# Mutating a nanobody against a mannose-specific lectin

The target is a mannose-specific lectin from Amaryllidoideae, possibly one domain of the full protein. The site lies mostly on strands and combines hydrophobic side chains with several acidic ones.

Target sequence: DNILYSGETLSPGEFLNNGRYVFIMQEDCNLVLYDVDKPIWATNTGGLDRRCHLSMQSDGNLVVYSPRNNPIWASNTGGENGNYVCVLQKDRNVVIYGTARWATGTNIH

Starting nanobody (VHH): QVQLQESGGGLVQAGGSLRLSCAASGTDLRLYAAGWYRQAPGKEREFVATIKFPGYTEYADSVKGRFTISRDNAKNTVYLQMNSLKPEDTAVYYCAVRSMTRSRKEYWGQGTQVTVSS

A model of the two together, with the target as the first chain:
């Protein structure tokens, strides 16, 4: 489970995983990418609040919110409303994608 | 296809120790909150201990300082070291795992009996 779709969240302690890699919304409000047990990247927001959640927003912004919905950290990638995905990739990168390259055109309303 | 197999239960005198094991197959335990629960006859199942990524632990107040949960990722096994056992620790002990992904799938073992005599 390596994809967070726009409109979805990671609750405190939840994560995306891809093999040995874990991208976790920690209960201390730090957002951390681990390779097994080694932290590779973090927002360094641990201790600023507790039990934050991570939101992949429909505006393309990836945001760590406090329980009271105050923004703690953001990717600062907000823009047009659309469909976005946050992907923990096999190459260990975490990437937000938004541009469609092809569709069947079969969507329903 | 996730299967959990508990072992290590038995009869022990008060003050003694036991080590419970829970071996998992069909999944990677690292991705789960793994824990132990217990149920005495006529009582509701109660939380004992849990371990979750990257190594955070939590214990019921009744067992703090006496029980230690640990995990061996290479063996895909979670352990419960139970020291200073008391007759009130007598119960069937269940291993359970819950996915820490958004699926939140949960699996339970069949249980292992622990009996502490006075």
């Amino acid at each position: 489970d390596n994809i967070l779709y726009s409109g979805e969240t990671l609750s405190p302690g939840e994560f995306l995983n891809n093999g040995r890699y874990v991208f976790i919304m920690q209960e201390d409000c730090n957002l951390v990418l681990y390779d097994v047990d080694k932290p590779i990247w973090a927002t360094n927001t641990g201790g600023l609040d507790r039990r934050c959640h991570l939101s992949m927003q429909s505006d393309g912004n990836l945001v760590v919110y406090s329980p009271r919905n105050n923004p703690i950290w953001a990717s600062n990638t907000g823009g047009e409303n659309g469909n976005y995905v946050c992907v923990l990739q096999k190459d260990r990168n975490v990437v937000i994608y938004g541009t469609a390259r092809w569709a069947t055109g079969t969507n329903i309303h | 296809q996730v299967q959990l197999q508990e072992s290590g239960g038995g009869l022990v005198q008060a003050g003694g120790s036991l080590r419970l094991s829970c071996a998992a197959s069909g999944t990677d335990l690292r991705l789960y909150a793994a824990g132990w629960y217990r149920q005495a006859p006529g009582k509701e199942r109660e939380f004992v201990a849990t371990i979750k990524f990257p190594g955070y632990t939590e214990y019921a107040d009744s067992v703090k300082g006496r029980f230690t949960i640990s995990r061996d990722n290479a063996k895909n096994t979670v352990y419960l070291q139970m020291n200073s056992l008391k007759p009130e620790d007598t119960a069937v002990y269940y291993c359970a795992v819950r996915s820490m992904t958004r699926s939140r799938k949960e699996y339970w073992g069949q249980g292992t009996q622990v009996t502490v005599s006075s």

All structures and outcomes here come from a structure prediction model rather than experiment, so real binding may differ. Numbering is sequential along each chain and follows no antibody scheme.

Initially, the binder's CDR1 meets target Phe15 and Asn17, while CDR2 covers target Val22, Ile24, Glu27 and Tyr34. CDR3 runs along the target between Asp1 and Phe15. Each round mutates the baseline, the best binder so far.

## Round 1: R102L and R104G

What happens when CDR3 trades two arginines for leucine and glycine?

The pair is predicted to be helpful and enters the baseline. Leu102 still rests on target Leu10 but gives up arginine's contact with Leu4 and salt bridge to Glu8. Gly104 loses the hydrogen bond to target Ser11 and the salt bridge to Glu14. These losses do not explain the gain.

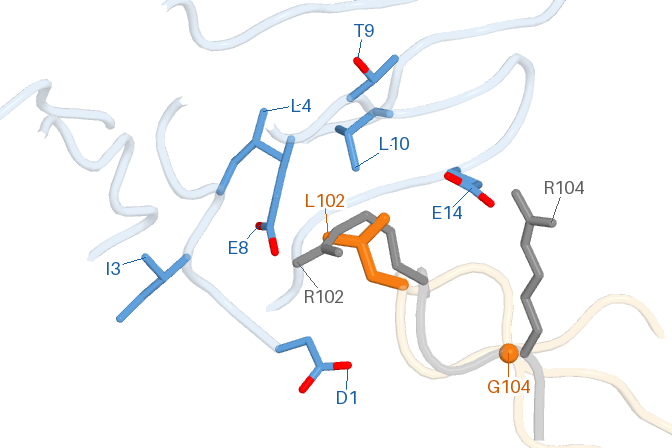
R102L and R104G near target Glu8, Leu10 and Glu14, with old side chains gray, new ones orange and target residues blue. The close-ups each come from a single predicted structure, whose polar contacts are dashed; some don't hold up in repeat predictions, and the text doesn't count them.

## Round 2: L102T and S103Y

How does CDR3 fare with threonine at 102 and tyrosine at 103?

This combination is predicted to be very harmful. In the baseline, Leu102 touches target Leu10 and Ser103 makes a backbone hydrogen bond with target Asp1. The variant cannot be placed reliably, so lost hydrophobic contact and crowding by tyrosine are only possibilities.

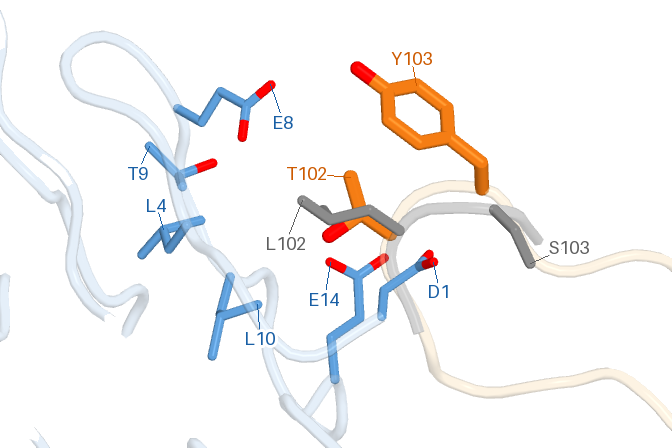
L102T and S103Y near target Asp1 and Leu10.

## Round 3: F53G

What follows from replacing CDR2's Phe53 with glycine?

The prediction is a very harmful change. The ring lies against target Val22, Ile24 and Tyr34, and without it no dependable complex emerges. Because this mutation stands alone, it suggests that covering this hydrophobic patch matters, though glycine may also loosen the loop.

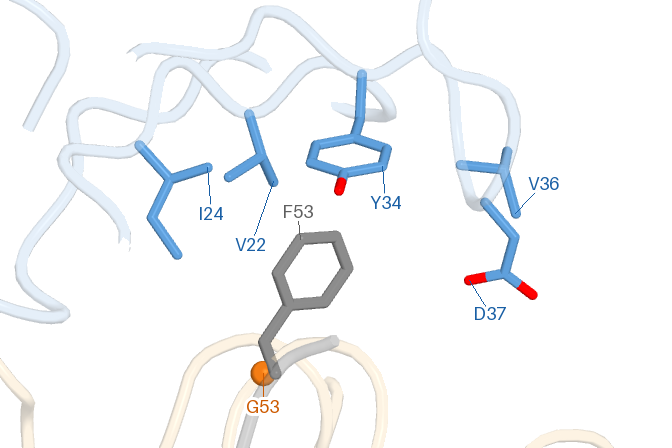
F53G laid onto the baseline pose, near target Val22, Ile24 and Tyr34.

## Round 4: L31S and T101G

What if side chains shrink in both CDR1 and CDR3?

Together the mutations are predicted to be very harmful, leaving the binder's position uncertain. Baseline Leu31 contacts target Phe15 and Asn17, while Thr101 touches the same ring and hydrogen-bonds to target Asp1. Trimming both may leave that ring poorly covered.

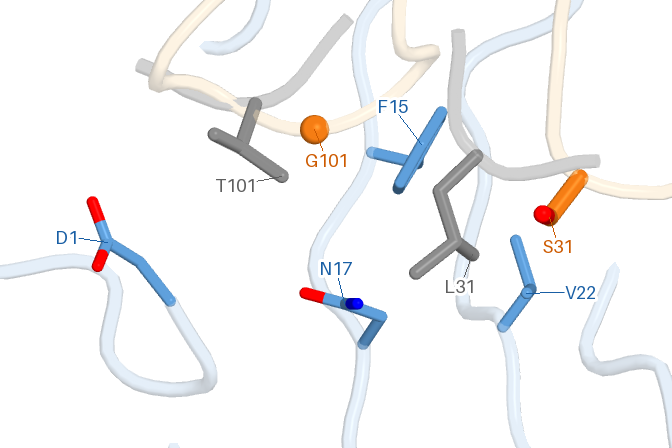
T101G and L31S near target Asp1, Phe15 and Asn17.

## Round 5: L31I, K52A and T101N

How does the design respond to one mutation in each CDR?

A strongly harmful effect is predicted, with no settled arrangement. Ala52 cannot form Lys52's salt bridge to target Glu27, and the other mutations reshape two side chains on target Phe15. Any of the three could be responsible.

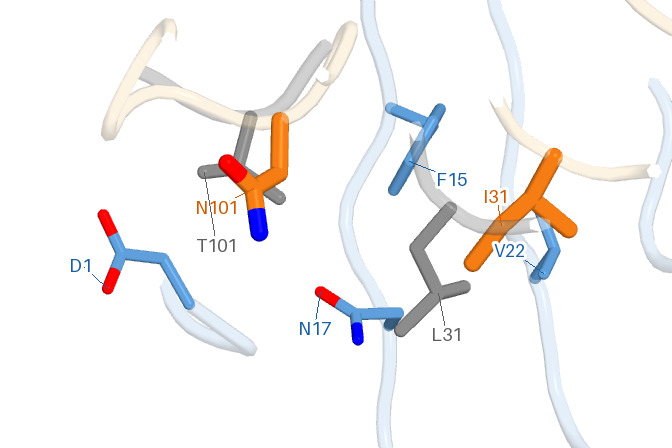
T101N and L31I near target Asp1, Phe15 and Asn17.

## Round 6: L31W and L102R

What comes of tryptophan at 31 with arginine back at 102?

The pair is predicted to be harmful. The outgoing leucines contact target Phe15 and Asn17, and Leu10, respectively. Tryptophan may be too bulky here, but the modelled complex is too uncertain to show what either replacement does.

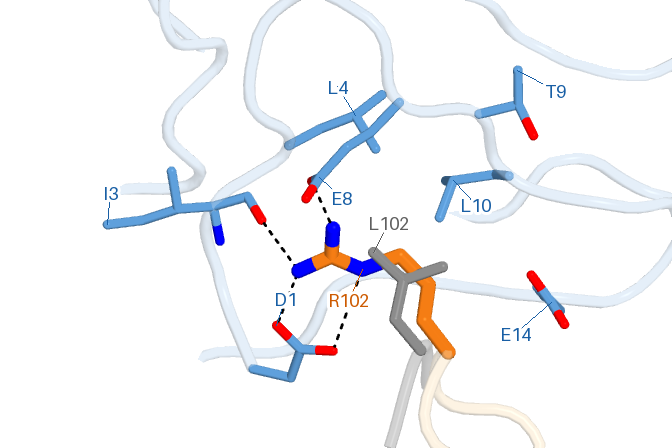
L102R near target Glu8 and Leu10.

## Round 7: F53L, T101D and L102S

What does leucine at 53 do alongside aspartate and serine in CDR3?

This set is predicted to be very harmful, and it yields no trustworthy pose. It reduces the hydrophobic surface offered to target Val22, Ile24, Tyr34 and Leu10. It also puts an acid where Thr101 bonds to target Asp1, which could cause repulsion.

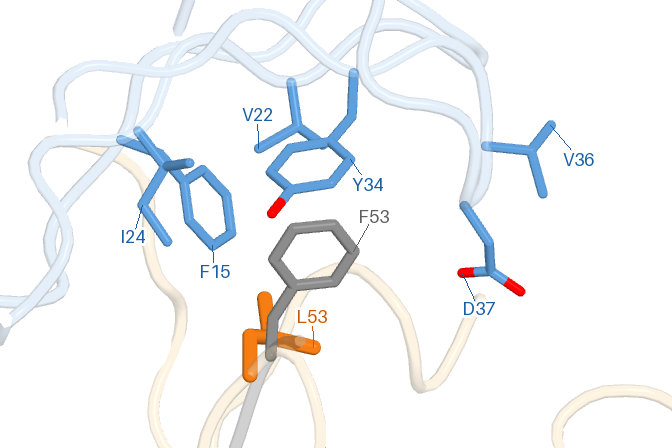
F53L laid onto the baseline pose, near target Val22, Ile24 and Tyr34.

## Round 8: L31G and S103G

What if binder positions 31 and 103 both become glycine?

The result is predicted to be highly harmful, with the binder's placement unresolved. Gly31 has no side chain to lay on target Phe15 and Asn17. Ser103's backbone hydrogen bond with target Asp1 could survive in principle, but extra flexibility may unsettle it.

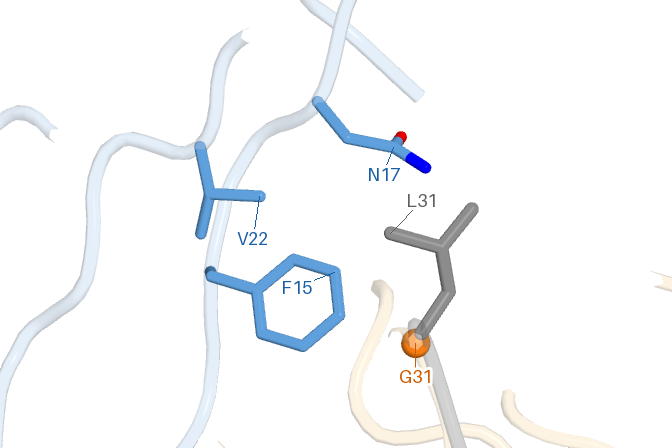
L31G near target Phe15, Asn17 and Val22.

## Round 9: R30S, F53W and M100Y

How do two large aromatics fare together with serine in CDR1?

They are predicted to be very harmful, and no clear complex forms. Baseline Arg30 only grazes the target, whereas Phe53 covers the hydrophobic patch and Met100 lies along target Gly13, Glu14 and Phe15. Larger rings may not fit these occupied spaces.

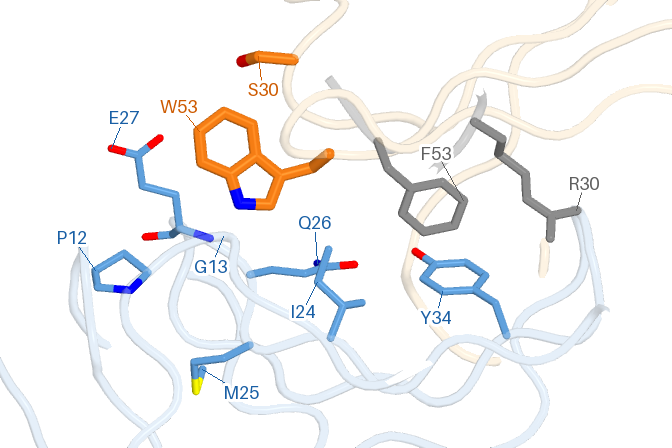
F53W and R30S, shown with target Ile24, Glu27 and Tyr34.

## Round 10: M100Q

What changes when glutamine replaces Met100 in CDR3?

This mutation is predicted to be helpful and joins the baseline. Gln100 keeps both the packing and the backbone-to-backbone hydrogen bond with target Phe15. It exchanges methionine's packing on target Gly13 and Glu14 for a hydrogen bond to the Gly13 backbone, and binder Phe53 now reaches Phe15 too. The likely advantage is a side chain of similar length whose amide can satisfy a polar backbone group.

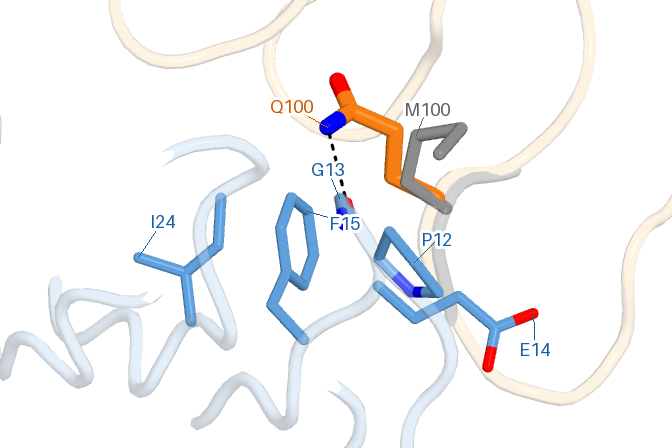
M100Q near target Gly13, Glu14 and Phe15.

## Round 11: P54L and L102R

What results from pairing leucine at 54 in CDR2 with arginine at 102?

The prediction is helpful, and both carry forward. Leu54 keeps proline's contact with target Tyr34 and adds Asp37. Arg102 still touches target Leu10 while gaining a salt bridge to Glu8 and a hydrogen bond to the Thr9 backbone.

These gains apparently outweigh binder Phe53 leaving target Ile24 and binder Glu58 nearing the like-charged target Glu27. L102R also appears in round 6, so its accompanying mutations probably matter.

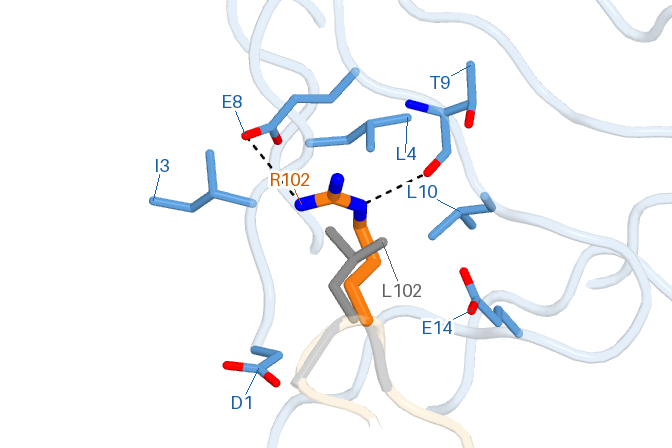
L102R near target Glu8, Thr9 and Leu10.

## Round 12: Q100L and S103D

How does CDR3 take leucine at 100 and aspartate at 103?

The pair is predicted to be very harmful. Leu100 retains the contacts with target Phe15, but its side chain cannot hydrogen-bond to Gly13. Asp103, like serine, only brushes target Asp1, yet brings a like charge. Binder Arg102 trades its bond to target Thr9 for contacts with Ile3 and Leu4. Losing the amide fits round 10's lesson, though its share is not isolated.

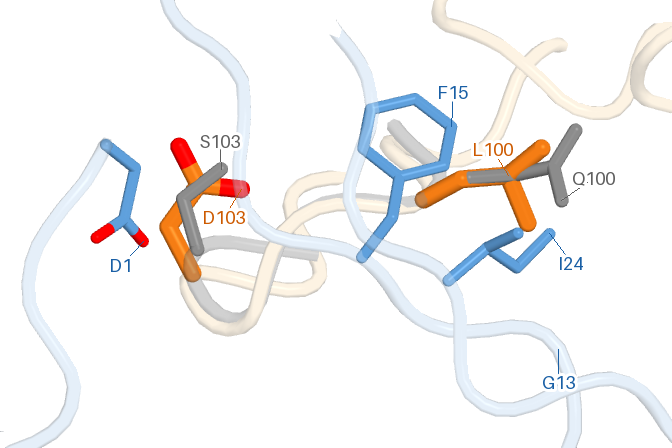
Q100L and S103D near target Asp1, Gly13 and Phe15.

## Round 13: L31W and E58K

What if tryptophan at 31 accompanies a charge reversal in CDR2?

A harmful effect is predicted. Lys58 removes the like-charge pairing with target Glu27 but finds no stable partner. Trp31 stays on target Phe15 and swaps Asn17 for Val22. Binder Arg30 and Thr101 lose hydrogen bonds to target Gly19 and Asp1, respectively, perhaps because the large ring shifts the loops.

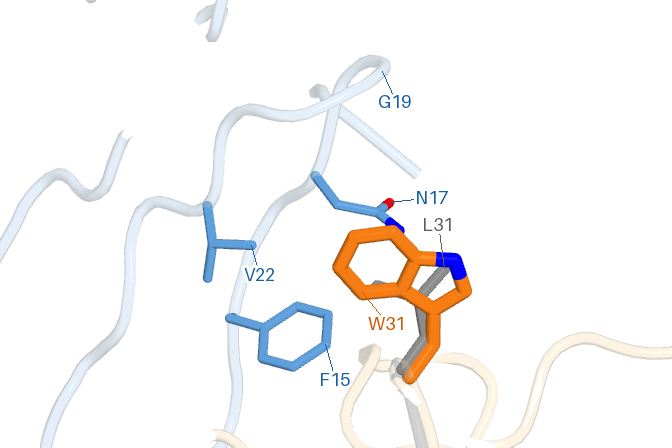
L31W near target Phe15, Asn17 and Val22.

## Round 14: L31T, Y56I and G104R

What do threonine at 31, isoleucine at 56 and arginine at 104 do together?

The trio is predicted to be helpful and becomes part of the baseline. Unlike glycine, Arg104 engages the target, forming a salt bridge with Glu14 and a hydrogen bond to the Thr9 backbone. Thr31 keeps target Phe15 but loses Asn17, and CDR2's position 56 makes no lasting contact before or after.

Binder Phe53 regains target Ile24, and binder Arg102 and Ser103 gain backbone hydrogen bonds with target Asp1, while Arg30 loses its bond to target Gly19. The new charge pair plausibly contributes, but no mutation can take sole credit.

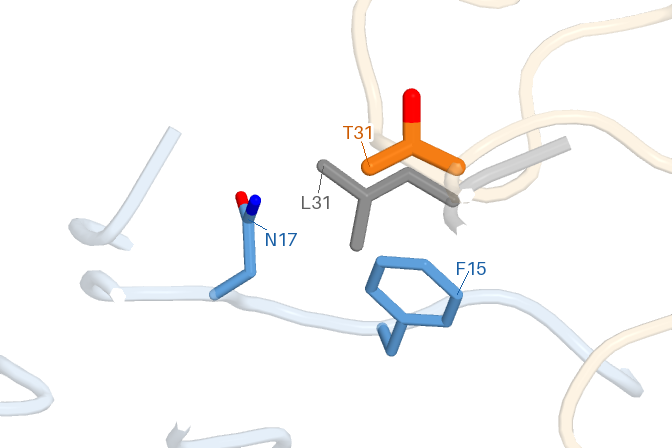
L31T near target Phe15 and Asn17.

## Round 15: T31I, F53V and S103T

How do these three beta-branched replacements fare?

They are predicted to be very harmful, with no reliable docking. Valine probably cannot span target Phe15, Val22, Ile24 and Tyr34 as Phe53 does. Disturbing Thr31 on target Phe15, or Ser103 beside target Asp1, may add to the cost.

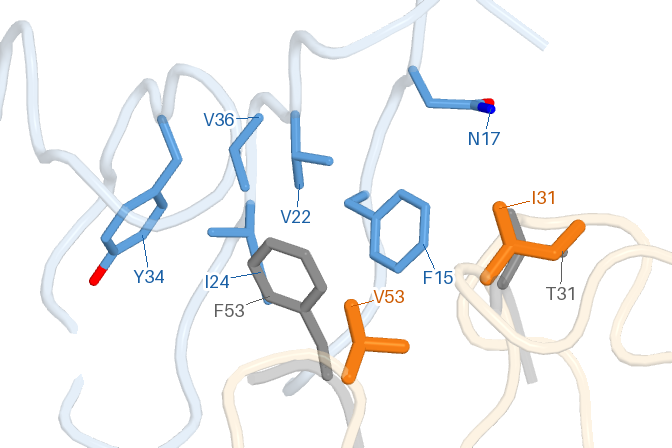
F53V and T31I near target Phe15, Val22, Ile24 and Tyr34.

## Round 16: K52R, T101R and R104L

What if arginine arrives at 52 and 101 and leaves 104?

The change is predicted to be severely harmful, and the pose becomes uncertain. Leu104 cannot keep the salt bridge to target Glu14, and Arg101 may crowd threonine's place by target Asp1 and Phe15. Arg52 preserves the charge that pairs with target Glu27 but alters its shape.

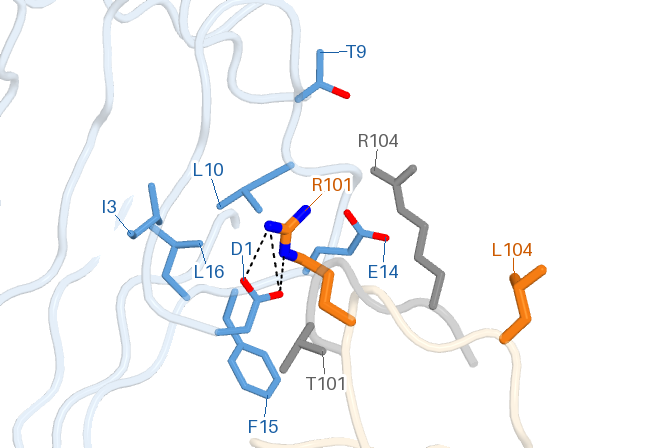
T101R and R104L near target Asp1, Thr9, Glu14 and Phe15.

## Round 17: T31S and L54Y

What follows from a smaller residue at 31 and an aromatic at 54?

This pair is predicted to be very harmful. Ser31 only skims target Phe15, where threonine packs. Tyr54 keeps target Tyr34 and trades Asp37 for Ile24, while binder Phe53 loses Tyr34, suggesting that the neighboring rings compete. Binder Arg104 also switches its hydrogen bond from target Thr9 to Ser11.

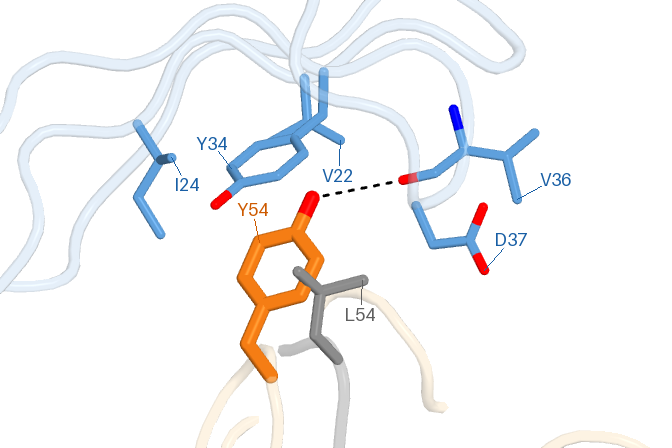
L54Y near target Ile24, Tyr34 and Asp37.

## Round 18: F53L and Q100V

How does the binder do with leucine at 53 and valine at 100?

The prediction is very harmful, without a dependable structure. Leucine offers the hydrophobic patch less surface than Phe53, and valine lacks the amide that bonds to target Gly13. Both losses may contribute.

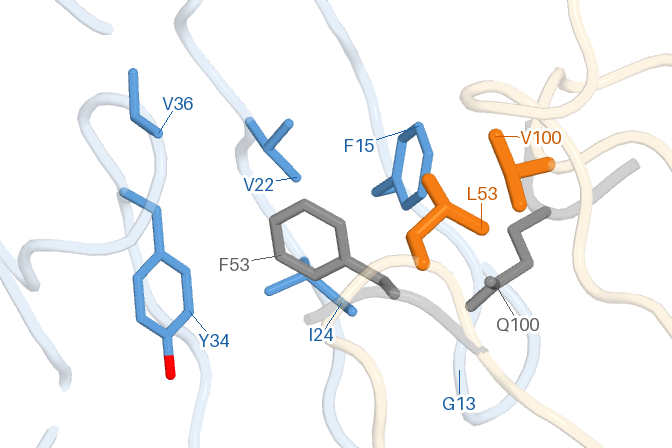
F53L and Q100V laid onto the baseline pose, near target Gly13, Phe15, Ile24 and Tyr34.

## The resulting design

The best design is the baseline from round 14, predicted to be far better than the start and to have a confidently modelled interface. It carries L31T, P54L, Y56I and M100Q, with both arginines removed in round 1 restored.

Final sequence: QVQLQESGGGLVQAGGSLRLSCAASGTDLRTYAAGWYRQAPGKEREFVATIKFLGITEYADSVKGRFTISRDNAKNTVYLQMNSLKPEDTAVYYCAVRSQTRSRKEYWGQGTQVTVSS

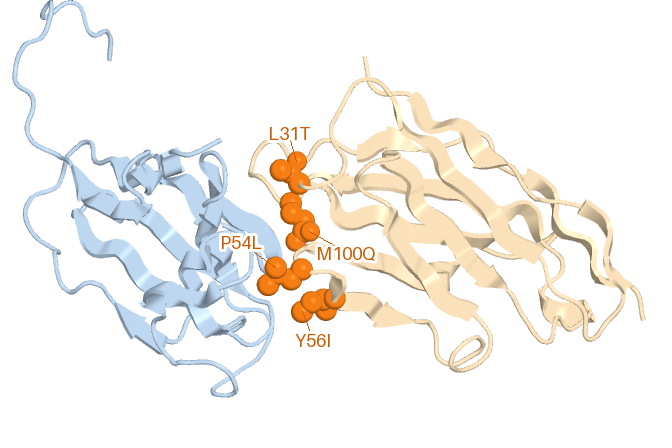
The final complex, with the target pale blue, the binder pale orange and side chains that differ from the start as orange spheres.

## What this target wants

The predictions favor phenylalanine at binder position 53, covering target Phe15, Val22, Ile24 and Tyr34, and glutamine at 100, bonding to the target backbone at Gly13 and Phe15. Single mutations support both choices.

The other preferences rest on combined mutations and are less certain. They include Lys52, Arg102 and Arg104 opposite target Glu27, Glu8 and Glu14, although round 1 shows that the arginines are not always needed. Thr31 and Thr101 suit target Phe15, Leu54 suits target Tyr34 and Asp37, and binder residues 101 to 103 hydrogen-bond with target Asp1.

The predictions argue against replacing Phe53 or Thr101, or losing the amide at 100. They also disfavor designs with glycine, serine, isoleucine or tryptophan at 31, tyrosine at 54, or an acid facing target Asp1.